# Tuning a nanobody against archease, side chain by side chain

The target is archease from an unclassified Deltaproteobacteria source, and the sequence used here may be just one domain of the protein. The binder is a nanobody, or VHH, of 113 residues.

Target sequence: MGYELVEHTADIGIRVWADDAKGLFEEAARGFFDIITDIKNVTAQIERTVTVRGSGWEEVMVAWLTELLYLYEVKGLLFCDFSVAEADRGKVKGIARGERFNEKRHSIKTVVKAVTYHQLEIREQDGRWHTQIIFDI

Starting nanobody: QVQLQESGGGLVQAGGSLRLSCAASGNTSRIYALGWYRQAPGKEREFVAAIRYDGITYYADSVKGRFTISRDNAKNTVYLQMNSLKPEDTAVYYCASGGLQYWGQGTQVTVSS

In silico complex, binder last:
Amino acid sequence: MGYELVEHTADIGIRVWADDAKGLFEEAARGFFDIITDIKNVTAQIERTVTVRGSGWEEVMVAWLTELLYLYEVKGLLFCDFSVAEADRGKVKGIARGERFNEKRHSIKTVVKAVTYHQLEIREQDGRWHTQIIFDI
Amino acid sequence: QVQLQESGGGLVQAGGSLRLSCAASGNTSRIYALGWYRQAPGKEREFVAAIRYDGITYYADSVKGRFTISRDNAKNTVYLQMNSLKPEDTAVYYCASGGLQYWGQGTQVTVSS
Repeated sequence: MGYELVEHTADIGIRVWADDAKGLFEEAARGFFDIITDIKNVTAQIERTVTVRGSGWEEVMVAWLTELLYLYEVKGLLFCDFSVAEADRGKVKGIARGERFNEKRHSIKTVVKAVTYHQLEIREQDGRWHTQIIFDI
Repeated sequence: QVQLQESGGGLVQAGGSLRLSCAASGNTSRIYALGWYRQAPGKEREFVAAIRYDGITYYADSVKGRFTISRDNAKNTVYLQMNSLKPEDTAVYYCASGGLQYWGQGTQVTVSS
């Protein structure tokens, strides 16, 4: 008896955990940008306030990461530091800190097409928050 | 490397229209978003419009309702239809890829009153 797992080559994801919802959104954003670029090469020189809304935790998470993706794609901002001030089932408000893309200092590791709902579930278990987020690449 | 080439700029009277094109070539498999940015003399470059591979669009408030961005993925080309042009739209218009990694050389748009 046996089986073998086959790796998916079309997607990449992160597994994220934190001690509260605010931390979960902060760490998800940190992991997201570490997929896009080498986050240690990004310095926190520019701030952007991000407020997003949705119906439930999963929609708010997708909205959060999708707005950050927009700021990267359209404004050329790479982020390395995140402070979430408000997080609930309908809203997240936080500050993202980073700098403009600079070809002499930054390289892009992965081009993310979309943040997906695929297998997305945010859960709290024994005082720990967990999620897995899959990106379309 | 990716190359972006703008075309369609020129001189037009206020109230008129122009259509800009941005053709992408080279390693285009890594281009998921393309956008238009403009720079007037003595000003910083500013965002105008962008479109993602999946067709989602973004517009600066100053151009909403007047400009329409579209794309032809088969040709790796993005279009900016500019209607109801105003003198304040006068600028060099640049095409750029997502994350602002690659830029075109720019095309001049001049709107006379």

Numbering is sequential along each chain and follows no antibody scheme. All structures and binding outcomes here are predicted by computation, and none has been measured.

The site on the target takes in a helical stretch that includes Tyr70 and Tyr72 through Lys75, loop residues such as Gly76, Arg100, Phe101, Ile108, Val111 and Val112, and a strand carrying Lys113. The starting nanobody meets it with all three CDR loops and with framework residues Tyr37 and Phe47.

Each step mutates the nanobody and compares the result with the baseline, the best design up to that point.

## Step 1: p.Arg30Pro

The CDR1 mutation p.Arg30Pro is computed to be strongly unfavorable. Nanobody Arg30 only grazes the target's Ile108 and Val111, yet the proline variant has no reliable binding pose. With so little contact to lose, the likelier cause is proline's ring, which restricts the backbone and may distort the loop. The baseline is unchanged.

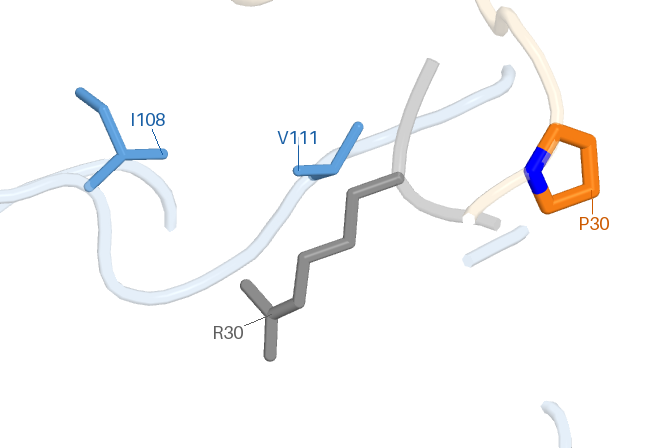
The p.Arg30Pro variant laid onto the earlier design's pose near target Ile108 and Val111, with the old side chain gray, the new one orange and target residues blue. Each close-up shows one of several predicted models, with close polar atoms joined by dashes; some don't hold up in repeat predictions, and the text doesn't count them.

## Step 2: p.Gly99Met

In CDR3, p.Gly99Met is computed to be unfavorable. Nanobody Gly99 makes a backbone-to-backbone hydrogen bond with target Glu73, whereas the methionine variant cannot be placed with confidence. Such a bond draws two main chains close together, which may leave little room for a side chain. Glycine stays.

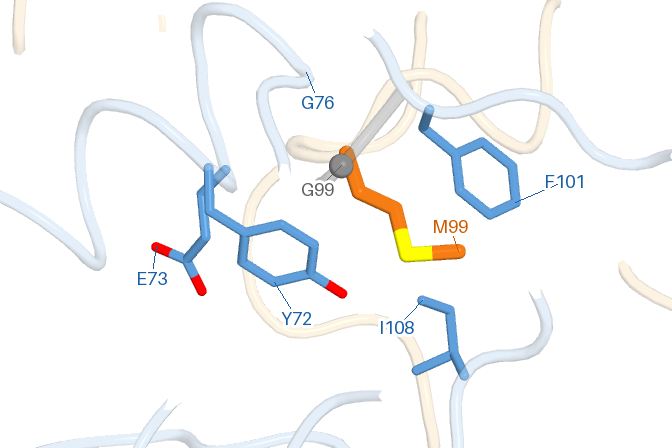
A close-up of p.Gly99Met with target Tyr72, Glu73, Gly76, Phe101 and Ile108.

## Step 3: p.Tyr58Val

The change p.Tyr58Val, in CDR2, is computed to be unfavorable by a wide margin. The nanobody's tyrosine rests against target Tyr70 and Val74, and with valine no dependable pose emerges. Valine is hydrophobic but short and branched, so it probably cannot cover the same surface. It is not kept.

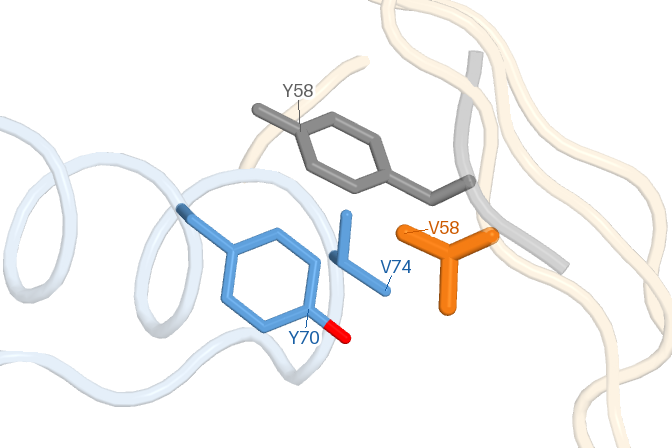
The p.Tyr58Val mutation beside target Tyr70 and Val74.

## Step 4: p.Gln101Phe

For p.Gln101Phe in CDR3, the change is computed to be very unfavorable. Nanobody Gln101 lies against target Phe101 and Ile108, greasy neighbors that might seem to suit a ring. The variant nevertheless lacks a convincing pose. A rigid ring may fit less easily than a flexible chain, though the contacts cannot establish that. The baseline holds.

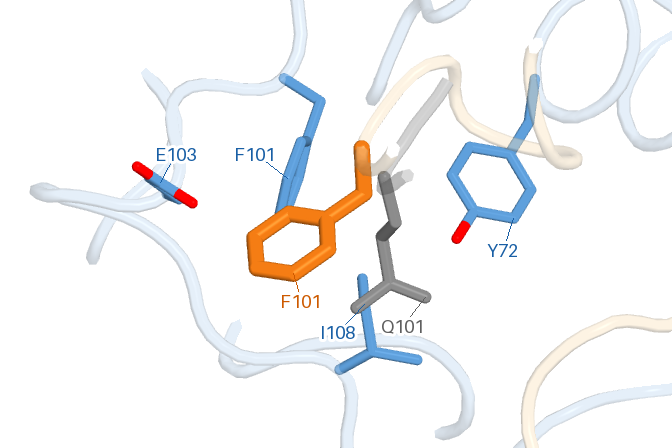
A view of p.Gln101Phe among target Tyr72, Phe101, Glu103 and Ile108.

## Step 5: p.Tyr58His

Back in CDR2, p.Tyr58His is computed to be strongly unfavorable. In place of tyrosine's packing on target Tyr70 and Val74, the prediction offers no trustworthy complex. Histidine is aromatic but smaller and more polar, which suggests that this patch needs a broad nonpolar face. Tyrosine remains.

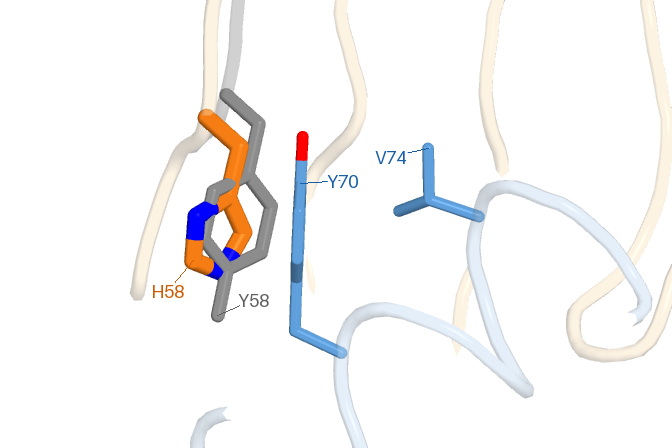
The p.Tyr58His mutation next to target Tyr70 and Val74.

## Step 6: p.Leu100Phe

The CDR3 mutation p.Leu100Phe is computed to be strongly favorable. Leucine packs against target Lys75 and Gly76, and phenylalanine keeps both while also reaching Val74 and Arg100. Its flat ring plausibly lies well across the exposed glycine and the hydrocarbon stems of lysine and arginine. Although nanobody Tyr32 loses its contact with target Val111, this design becomes the baseline.

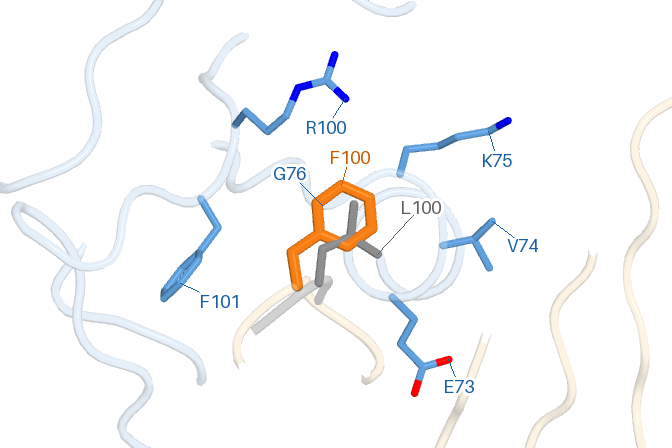
A close-up of p.Leu100Phe with target Glu73, Val74, Lys75, Gly76, Arg100 and Phe101.

## Step 7: p.Gln101Arg

Next door, p.Gln101Arg is computed to be highly unfavorable. Glutamine sits against target Phe101 and Ile108, while the arginine variant yields no credible pose. Arginine adds length and a positive charge, but the contacts do not reveal why this design fares so poorly. The baseline keeps its glutamine.

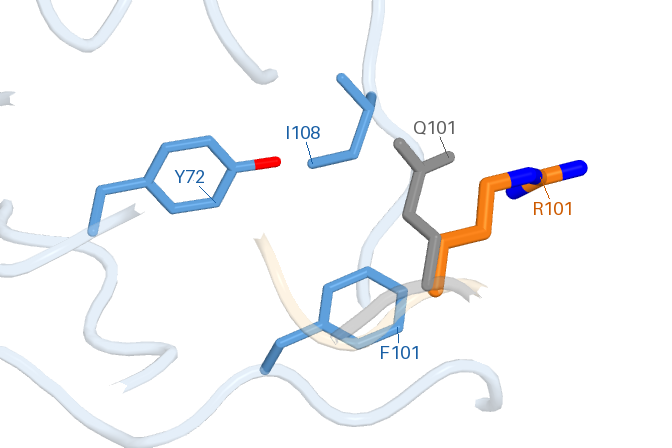
The p.Gln101Arg variant laid onto the earlier design's pose, with target Tyr72, Phe101 and Ile108.

## Step 8: p.Ala33Val

In CDR1, p.Ala33Val is computed to be favorable. Alanine hardly reaches target Glu73, whereas valine packs against it, presumably filling a small gap.

There are losses too. Nanobody Arg52 gives up its salt bridge with target Glu73 and its hydrogen bond to the backbone of target Lys113, and nanobody Phe100 slips off target Arg100. That salt bridge is evidently dispensable in the model. Valine is carried forward.

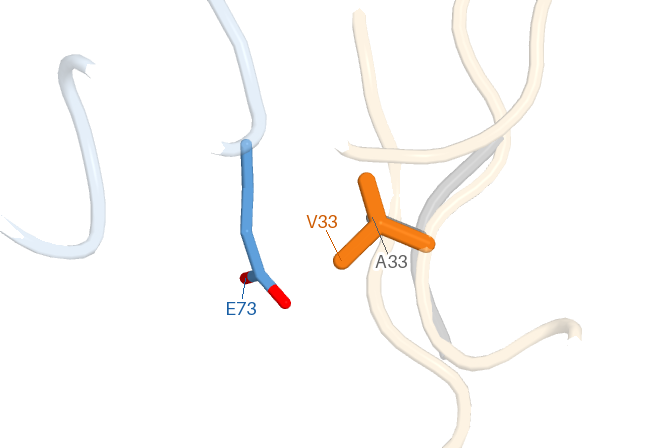
The p.Ala33Val mutation beside target Glu73.

## Step 9: p.Gly99Val

The CDR3 substitution p.Gly99Val is computed to be sharply unfavorable. Valine packs against target Tyr72 and Glu73, but glycine's backbone hydrogen bond to Glu73 is gone, and nanobody Gln101 loses target Ile108. The branched side chain seems to displace the loop, so the new packing is a poor trade. Glycine is retained.

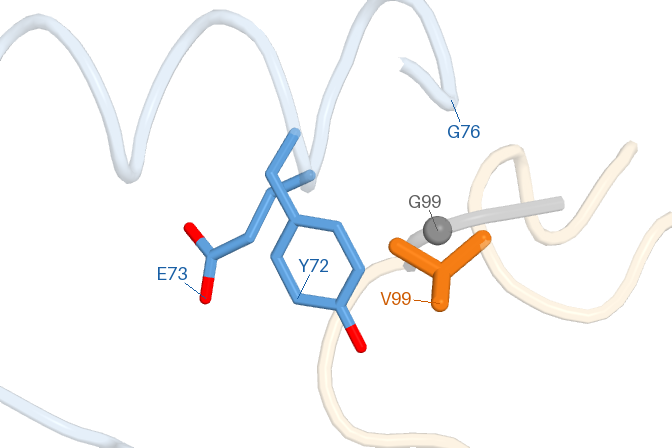
A view of p.Gly99Val with target Tyr72, Glu73 and Gly76.

## Step 10: p.Gly99Ser

At the same position, p.Gly99Ser is computed to be strongly unfavorable. Glycine bonds to the main chain of target Glu73, while even this small side chain leaves the pose uncertain. Together with methionine and valine, it suggests a need for glycine's lack of bulk or its backbone freedom. The baseline stands.

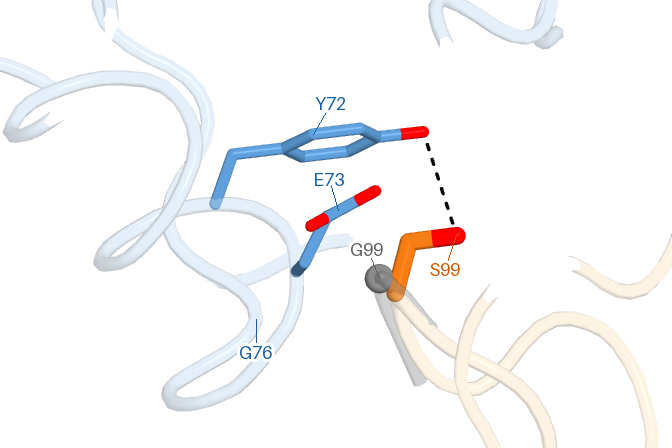
The p.Gly99Ser mutation near target Tyr72, Glu73 and Gly76.

## Step 11: p.Arg30Gly and p.Gln101Arg

Together, p.Arg30Gly in CDR1 and p.Gln101Arg in CDR3 are computed to be favorable. Nanobody Arg30, which in this baseline hydrogen-bonds to the backbone of target Ile108, gives way to a glycine that just brushes Val111. Nanobody Arg101 packs against target Phe101 and Ile108, as glutamine did. Elsewhere, nanobody Tyr32 gains target Val112, and nanobody Tyr53 gains target Lys113.

Neither mutation can take the credit alone. Arg101 fared badly in step 7, when the nanobody still had Arg30 and Ala33, so its effect appears to depend on context. Perhaps removing one arginine near target Ile108 makes room for another. Both mutations join the baseline.

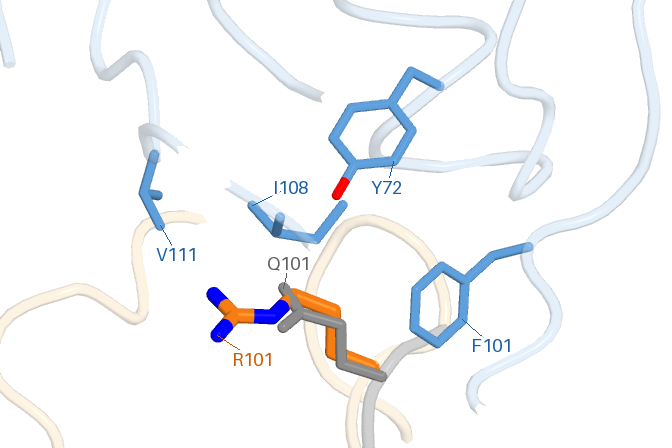
A close-up of p.Gln101Arg with target Tyr72, Phe101, Ile108 and Val111.

## Step 12: p.Ser97Gly

At the base of CDR3, p.Ser97Gly is computed to be very unfavorable. Serine makes only marginal contact with target Glu73, and glycine has no consistent target contact. Nanobody Gly99 also loses its backbone bond to target Glu73, while nanobody Phe100 and Tyr53 leave target Val74 and Lys113, respectively. A third consecutive glycine may make the loop too floppy. Serine stays.

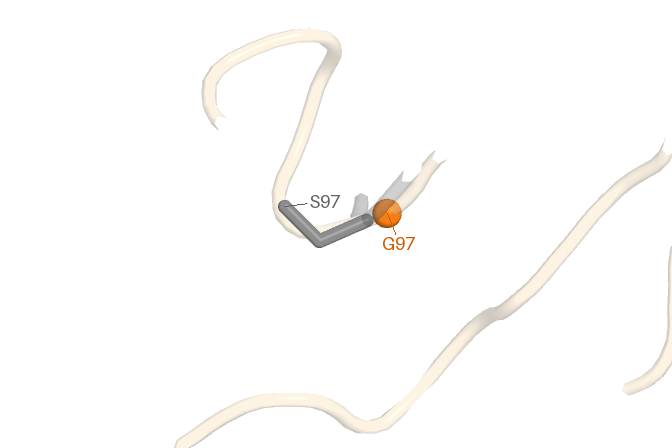
A close-up of p.Ser97Gly, with no target residue near enough to be drawn.

## Step 13: p.Phe100Ser

Within CDR3, p.Phe100Ser is computed to be heavily unfavorable. In this baseline, the ring covers target Val74, Lys75, Gly76 and Arg100, whereas serine merely skims target Gly76 and Phe101. Nanobody Tyr32 also loses target Val111 and Val112, and nanobody Tyr53 loses target Lys113. Serine is probably too short to anchor the loop, and it is set aside.

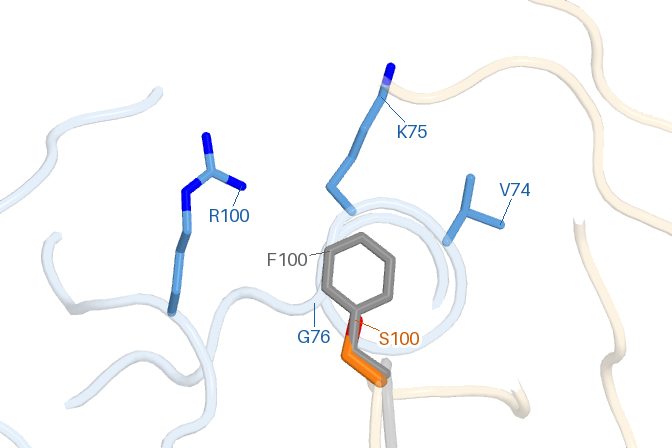
The p.Phe100Ser mutation with target Val74, Lys75, Gly76 and Arg100.

## Step 14: p.Tyr32Phe and p.Gly98Met

The pairing of p.Tyr32Phe in CDR1 with p.Gly98Met in CDR3 is computed to be strongly unfavorable. Nanobody Tyr32 packs along target Val111, Val112 and Lys113, and nanobody Gly98 lightly touches target Tyr72 and Glu73. The double mutant has no reliable pose. The lost hydroxyl, the added bulk or both could be responsible. Neither mutation is kept.

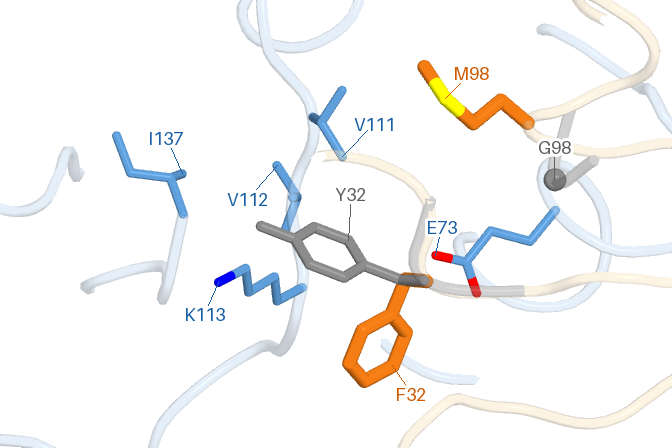
A view of p.Tyr32Phe and p.Gly98Met with target Glu73, Val111, Val112, Lys113 and Ile137.

## Step 15: p.Gly98Ser

On its own in CDR3, p.Gly98Ser is computed to be unfavorable to a large degree. Serine grazes target Tyr72 and Glu73 just as glycine does. The losses lie elsewhere, as nanobody Tyr32 leaves target Val111 and Val112 and nanobody Tyr53 leaves target Lys113. A side chain here may reshape CDR3 and shift the whole binder. The baseline is unchanged.

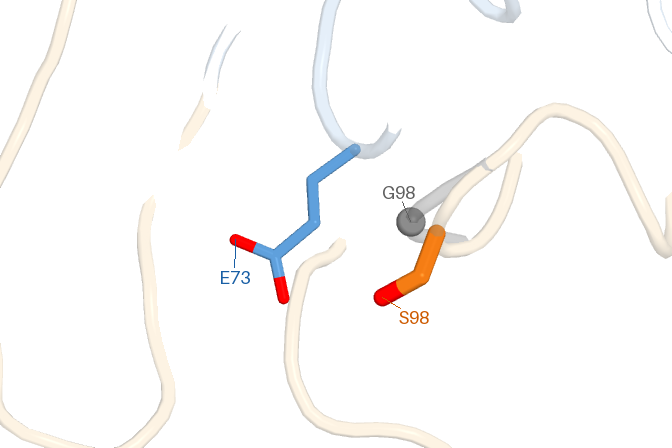
The p.Gly98Ser mutation beside target Glu73.

## Step 16: p.Tyr58Phe

The CDR2 mutation p.Tyr58Phe is computed to be roughly neutral. Phenylalanine lies against target Tyr70 and Val74, as tyrosine does. Given the results for valine and histidine, the six-membered ring appears to matter and the hydroxyl to be optional. With no clear gain, the baseline keeps tyrosine.

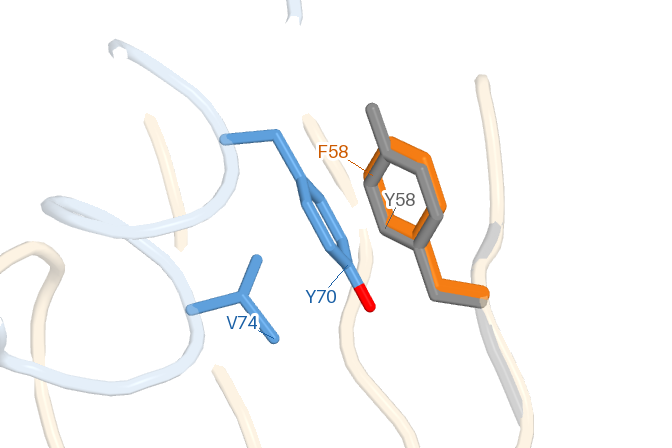
A close-up of p.Tyr58Phe with target Tyr70 and Val74.

## Step 17: p.Gly98Lys

In CDR3, p.Gly98Lys is computed to be severely unfavorable. Glycine sits at the fringe of target Tyr72 and Glu73, and although lysine could in principle pair with that glutamate, no convincing complex forms. As with serine, the loop seems unable to take a side chain here. Glycine remains.

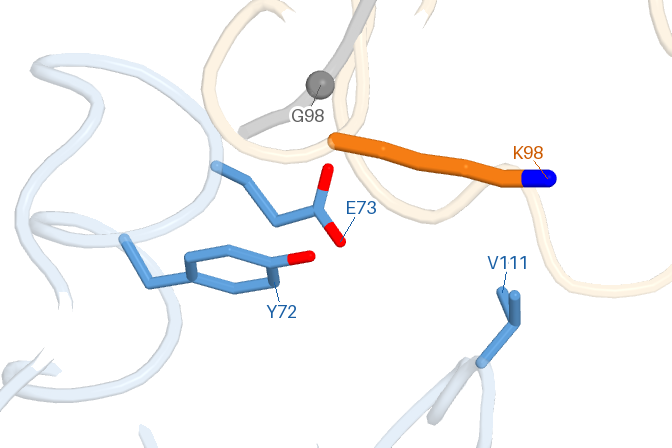
The p.Gly98Lys mutation near target Tyr72, Glu73 and Val111.

## Step 18: p.Phe100Gln

The CDR3 change p.Phe100Gln is computed to be about neutral. Glutamine keeps the ring's packing on target Lys75 and Gly76 but not on Val74 and Arg100. Instead, it hydrogen-bonds to the backbone of target Val74 and Lys75, and the backbone of nanobody Gly99 gains a hydrogen bond to target Glu73. Polar bonds apparently make up for the lost packing. The baseline retains phenylalanine.

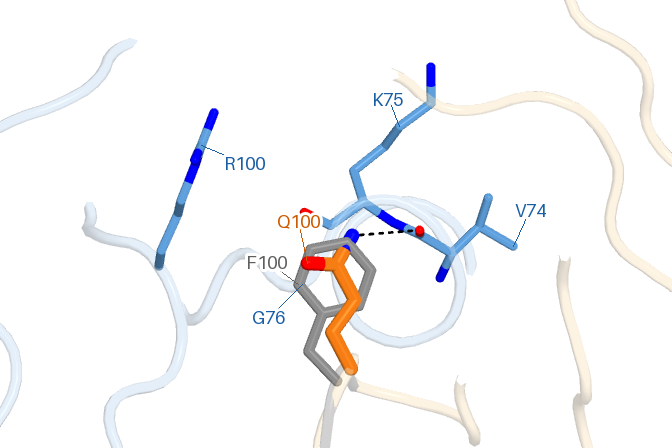
A view of p.Phe100Gln with target Val74, Lys75, Gly76 and Arg100.

## The resulting design

The best design overall is the baseline set in step 11, carrying p.Arg30Gly, p.Ala33Val, p.Leu100Phe and p.Gln101Arg. It is computed to be far more favorable than the starting nanobody, and its interface is predicted with confidence.

Final nanobody: QVQLQESGGGLVQAGGSLRLSCAASGNTSGIYVLGWYRQAPGKEREFVAAIRYDGITYYADSVKGRFTISRDNAKNTVYLQMNSLKPEDTAVYYCASGGFRYWGQGTQVTVSS

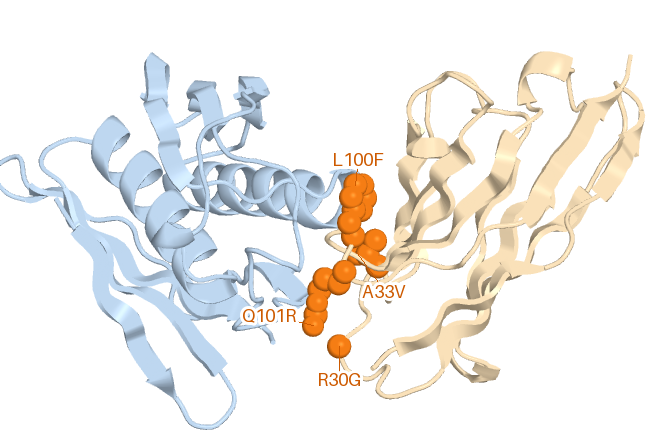
The whole final complex, with the target pale blue, the nanobody pale orange and the side chains that differ from the start shown as orange spheres.

## What this target wants from a binder

The modelled interface centers on target Glu73 and Val74. Glu73 takes a backbone bond from nanobody Gly99 and packing from nanobody Val33. Val74 is surrounded by nanobody Phe47, Ala50, Tyr58 and Phe100, and its backbone hydrogen-bonds to nanobody Tyr37. To one side, nanobody Tyr32 lies along target Val111 to Lys113, and nanobody Tyr53 also meets Lys113.

In the nanobody, the predictions favor tyrosine or phenylalanine at position 58 and valine over alanine at 33. Position 100 does best with a side chain that grips the target's Val74 to Gly76 stretch, through either phenylalanine's packing or glutamine's hydrogen bonds. Arg101, against target Phe101 and Ile108, is favored only in a design that also has Gly30 and Val33.

The predictions argue against proline at nanobody position 30, valine or histidine at 58, serine at 100 and phenylalanine at 101. They also favor leaving Ser97, Gly98 and Gly99 alone, since every variant that alters this part of CDR3 is computed to be unfavorable, however little the original residue touches the target.